Q: What is the target, and where does the binder sit?

A: It is a DUF3303 domain-containing protein from Actinomycetota, possibly one domain of it. The site combines an exposed strand with a neighbouring hydrophobic helix and loop. All structures and binding outcomes here are computed, and none is measured.

Q: The target sequence is: MLFHITHTHDEHTCPAHNDEVMSKTFAIVVDTLKENVNEVLGAWVDPPGHQFFFVVDADDTAQIFAGLFPVFDVGTAQVKPVGDFAAMMELRKELTS

The starting 89-residue minibinder is: SEEELKKLLKYLVRAVRKQVEKIREEFEEFREFDIEVLLYPNLKVVIVVEKGLSFIIKHLSEERLEYFSKPEGFDDLRNLLKEAVRAIQ

How do they meet?

A: The binder's third strand pairs with the target strand, with backbone hydrogen bonds from binder F55 to target V79 and from binder I57 to target A77. Binder side chains cover target F65, F69 and F72, and binder K44 forms a salt bridge with target D73. Each mutant is compared with the reference, the best design so far. Mutations are always in the binder.

Q: How does L53->D fare against the reference?

A: About equally in the prediction, so the reference stays. In the loop before the third strand, leucine rests against target M1 and P81. Aspartate keeps both and adds target F3, suggesting that this position tolerates a charge.

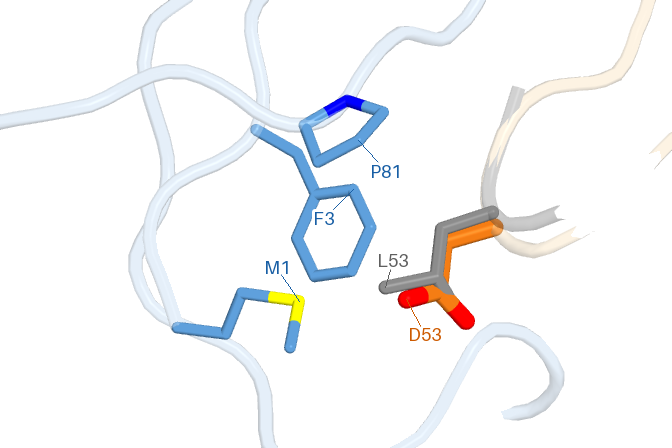
L53->D beside target M1, F3 and P81, with the old side chain gray, the new one orange and target residues blue. The close-ups each come from a single predicted structure, whose polar contacts are dashed; a bond that most other predictions lack is treated as absent in the text.

Q: What is the net effect of S54->A?

A: A predicted loss in binding. Serine, in the third strand, lies against target K80, whereas the mutant has no reliable placement on the target. The missing hydroxyl may matter, though the contacts do not show how.

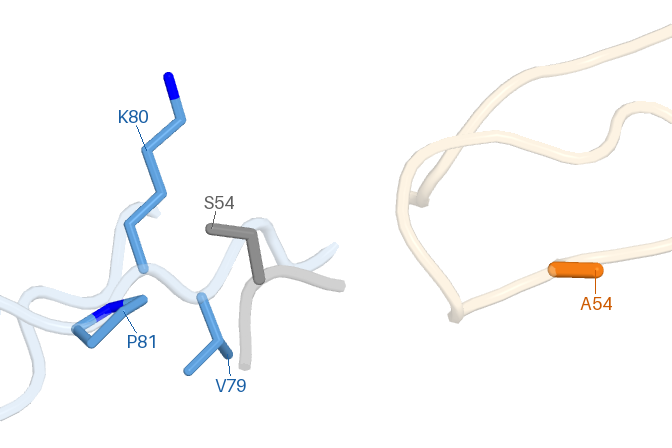
S54->A laid onto the earlier design's pose, with target V79, K80 and P81.

Q: How would you categorise I57->Q?

A: Affinity-reducing, as modelled. Isoleucine packs against target F65 and F72 while its backbone pairs with target A77. Glutamine yields no convincing complex, probably because a polar amide suits that aromatic surface poorly.

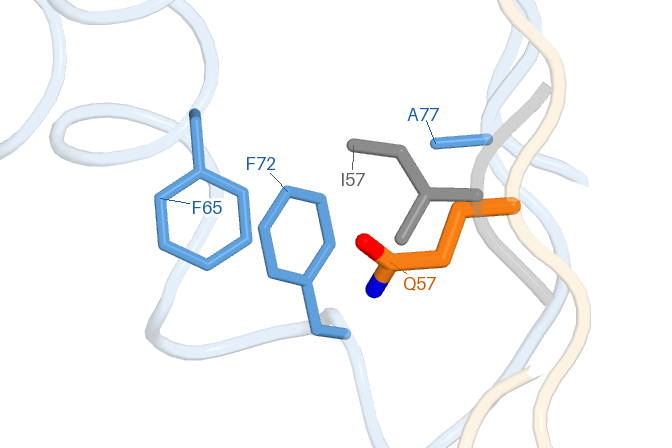
I57->Q with target F65, F72 and A77.

Q: How does F55->L compare?

A: It is predicted to fare worse. The phenylalanine contacts target T61, I64, F65 and V79, bridging helix and strand. With leucine the docking becomes uncertain. It is still hydrophobic, but may be too small to fill the same space.

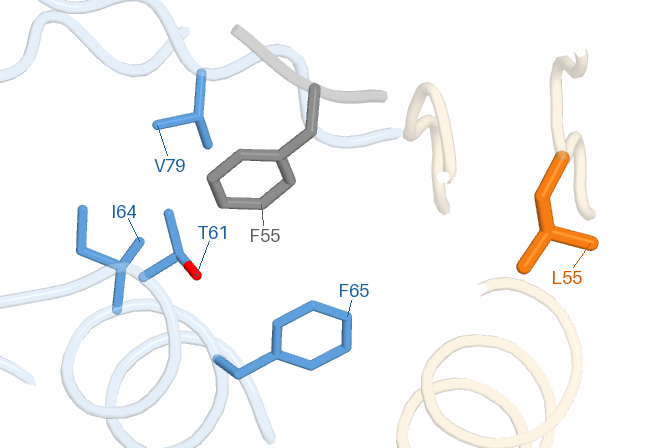
F55->L laid onto the earlier design's pose, with target T61, I64, F65 and V79.

Q: What does V48->L do to binding overall?

A: The prediction is a net loss. This second-strand valine sits against target F65, and the mutant has no dependable pose. Leucine is longer and less inclined to form strands, so crowding or a less stable sheet could be responsible.

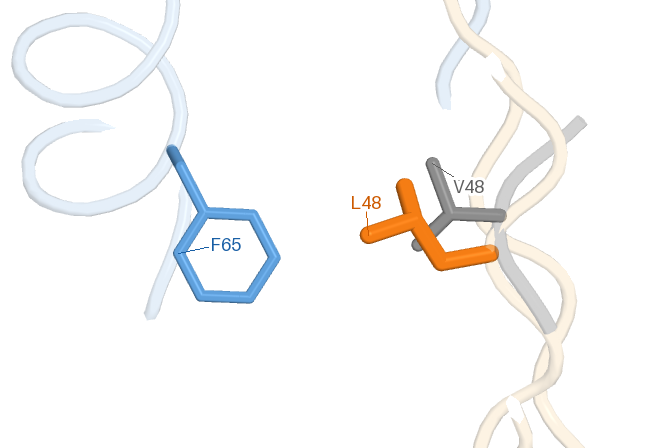
V48->L with target F65.

Q: Which category fits S54->T together with Q89->Y?

A: Predicted to be affinity-reducing. S54 packs against target K80, which the terminal Q89 only grazes. Both replacements add bulk, and the complex is no longer modelled with confidence. Neither mutation can be blamed individually.

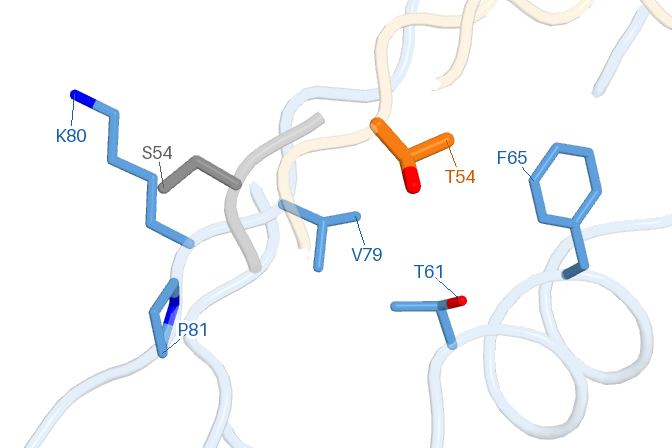
S54->T laid onto the earlier design's pose, with target T61, F65, V79, K80 and P81.

Q: How does E50->Q fare?

A: Better in the prediction, and it becomes the reference. The second-strand glutamate has no consistent target contact. Glutamine just brushes target T61, while binder F55 loses contact with target F65. These shifts hardly explain the gain, but removing a negative charge may help against an acidic target.

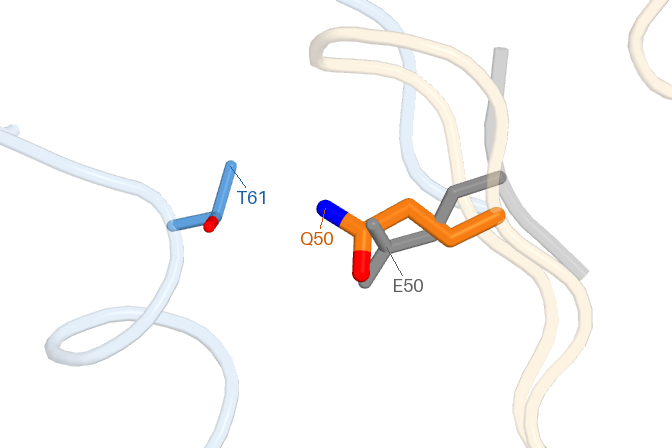
E50->Q with target T61.

Q: What is the net effect of combining L53->D and S54->A?

A: A computed loss. In this reference, L53 touches target M1, T61 and P81, and aspartate trades T61 for F3. Alanine keeps serine's contact with target K80. Elsewhere, target F65 regains binder F55 but loses binder Y40. The earlier single mutants point to S54->A as the likelier cause, although they come from a different reference.

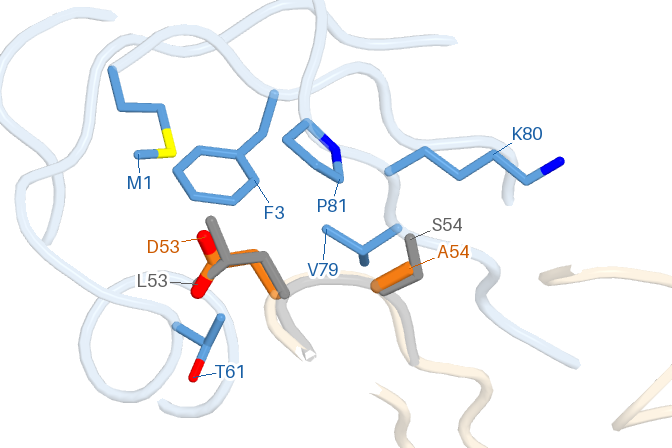
L53->D and S54->A with target M1, F3, T61, V79, K80 and P81.

Q: How would you classify V46->I?

A: Affinity-neutral in the model, so it is not kept. The second-strand valine scarcely reaches target F72, while isoleucine, one carbon larger, packs against it. The closer contact brings no clear advantage by itself.

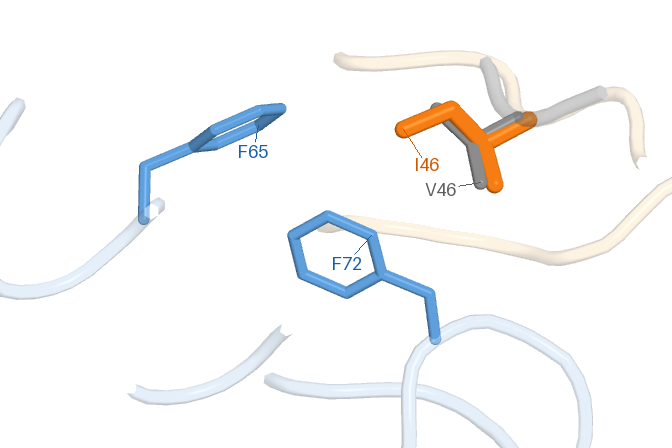
V46->I with target F65 and F72.

Q: How does I57->Q fare against the reference carrying Q50?

A: Far worse, by prediction. Isoleucine again provides packing against target F65 and F72 beside the backbone bond to target A77, and glutamine again leaves the pose unresolved. Losses in both backgrounds suggest that this position needs a hydrophobic side chain.

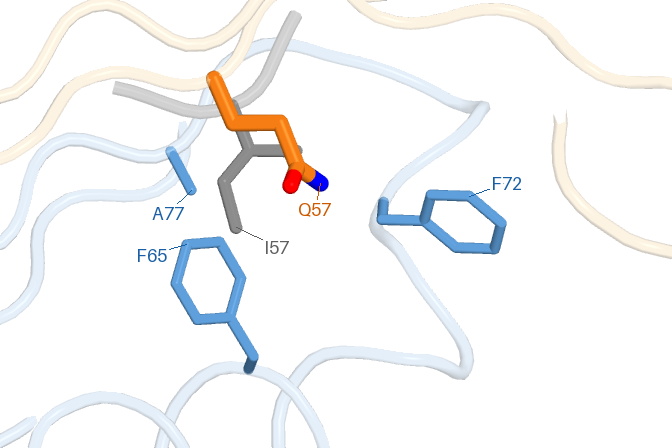
I57->Q with target F65, F72 and A77.

Q: What is the net result of L38->F with I56->F?

A: Binding is expected to weaken. L38, in the first strand, skims target F65, and I56, in the third, lies against target Q78. No trustworthy pose emerges with the two phenylalanines. Either ring might be too bulky, but their effects cannot be separated.

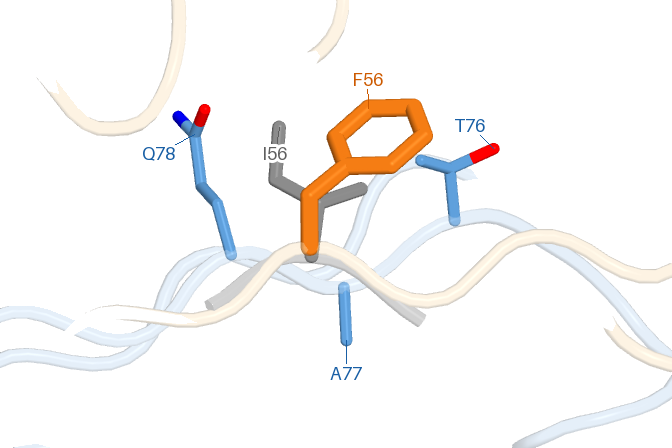
I56->F with target T76, A77 and Q78.

Q: Where does L38->M fall?

A: It is predicted to be affinity-neutral, and the reference stands. Leucine's faint contact with target F65 gives way to no consistent contact with methionine. That touch therefore seems to contribute little.

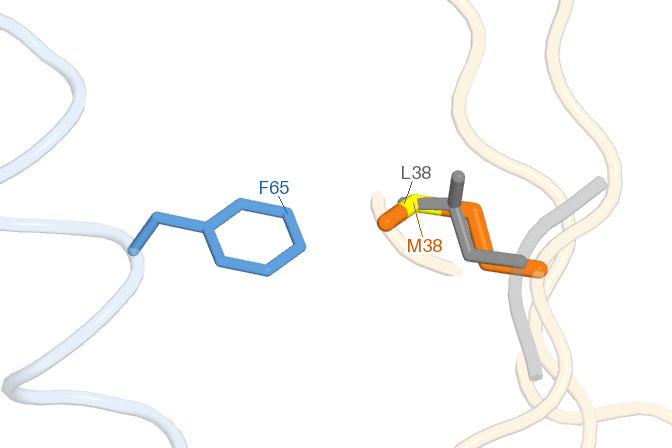
L38->M with target F65.

Q: How does N42->V compare with the reference?

A: It is predicted to fare much worse. The asparagine sits in the loop between the first two strands and only just meets target F69. With valine, the binder has no secure placement. So light a contact does not explain this, but valine's branching close to the backbone may disfavour the turn.

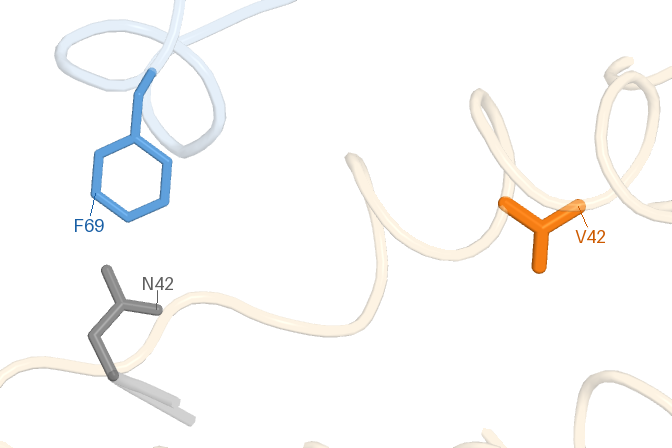
N42->V laid onto the earlier design's pose, with target F69.

Q: What is the net effect of K44->Y plus I88->L?

A: A large predicted loss. The second-strand lysine packs against target D73 and forms a salt bridge with it, while I88, in the last helix, lightly touches target Q78 and K80. The mutant cannot be placed reliably. Tyrosine's lack of a positive charge is a plausible cause, but neither mutation is tested alone.

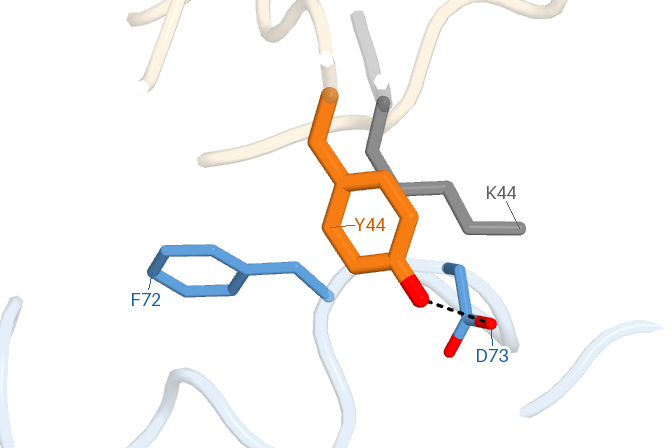
K44->Y with target F72 and D73.

Q: How would you categorise V46->I paired with H59->P?

A: Affinity-enhancing as computed, and both pass into the reference. Isoleucine again turns a marginal contact with target F72 into packing. At the end of the third strand, histidine contacts target D73, whereas proline contacts both D73 and G75. Binder L53 loses target T61.

Since V46->I alone is neutral on the same reference, the gain appears to need proline, alone or in combination. Its compact, rigid ring may fit the target loop well.

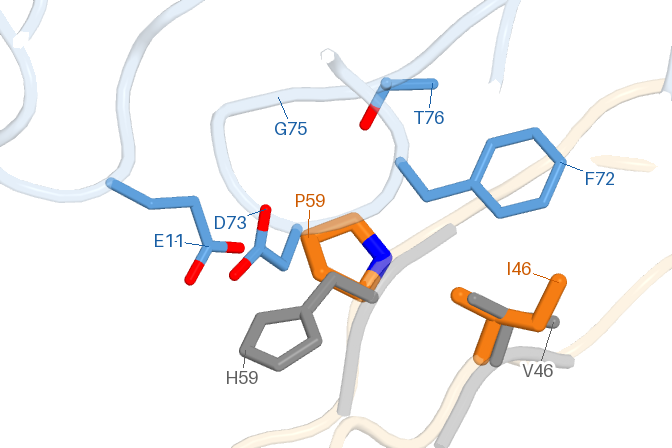
H59->P and V46->I with target E11, F72, D73, G75 and T76.

Q: How does N42->Q fare?

A: Better, according to the prediction, so it is carried forward. Where asparagine grazes target F69, the longer glutamine packs against it. Binder K44 also gains packing on F69 and a hydrogen bond to its backbone. Unlike valine, glutamine keeps an amide and is unbranched near the backbone, which may preserve the turn while extending its reach.

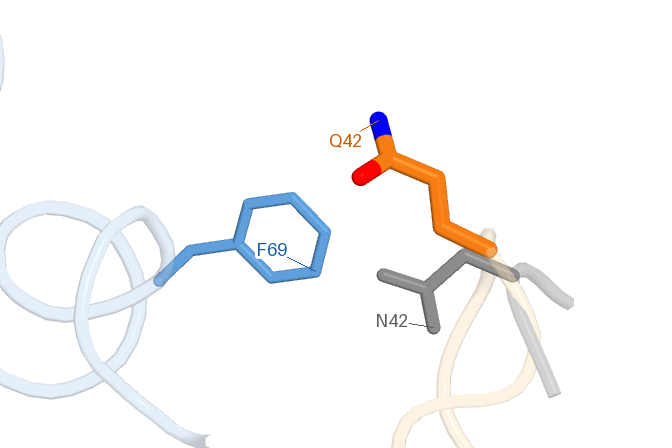
N42->Q with target F69.

Q: What is the net effect of Y40->E?

A: A predicted gain, making this the reference. The first-strand tyrosine packs against target F69 and F72, while glutamate contacts F65 and F72. Binder I46 gains target F65 as binder V48 and F55 lose it. A charge is an unexpected fit among phenylalanines, but glutamate's methylene groups can lie against a ring, and the slimmer side chain may let the surfaces settle differently.

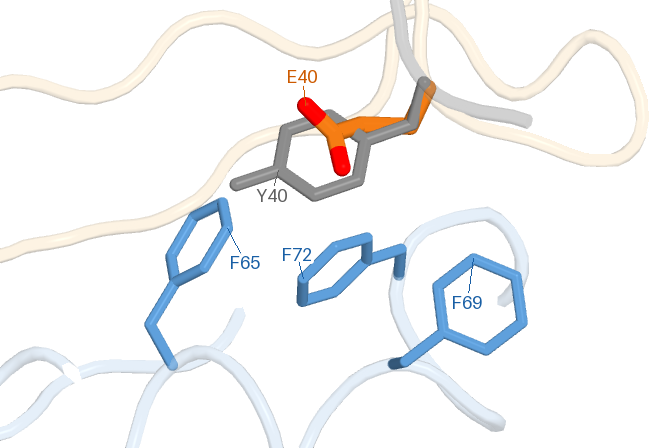
Y40->E with target F65, F69 and F72.

Q: Which design is best overall?

A: The one carrying Y40->E, N42->Q, V46->I, E50->Q and H59->P. Its interface is modelled confidently, and it is predicted to bind far better than the starting design.

Its sequence is: SEEELKKLLKYLVRAVRKQVEKIREEFEEFREFDIEVLLEPQLKVIIVVQKGLSFIIKPLSEERLEYFSKPEGFDDLRNLLKEAVRAIQ

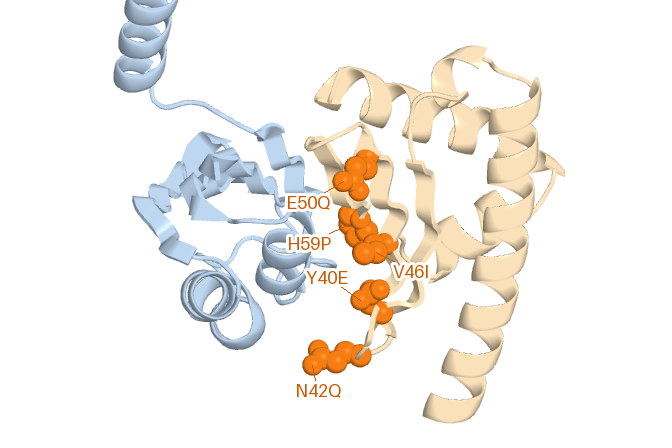
The final complex, with the target pale blue, the binder pale orange and side chains that differ from the start as orange spheres.

Q: What does this target want from a binder?

A: The predictions favour a strand paired with target A77 and V79, supported by hydrophobic side chains. Binder position 55 suits a large aromatic against target T61, I64 and V79, and position 57 suits isoleucine against target F65 and F72. Binder I46 covers the same two rings, with its predicted benefit appearing only in a pair with P59, which meets target D73 and G75.

Around the target's aromatic patch, they favour glutamate over tyrosine at binder position 40, glutamine at 42 against target F69, and lysine at 44 to reach both the F69 backbone and D73. Neutral glutamine is preferred to glutamate at binder position 50, and serine is best retained at 54. Binder positions 38 and 53 tolerate methionine and aspartate, respectively.

In the binder, the predictions argue most strongly against glutamine at 57, valine at 42, and tyrosine at 44 combined with leucine at 88. They also disfavour leucine at 48 or 55, alanine at 54, threonine at 54 with tyrosine at 89, and paired phenylalanines at 38 and 56.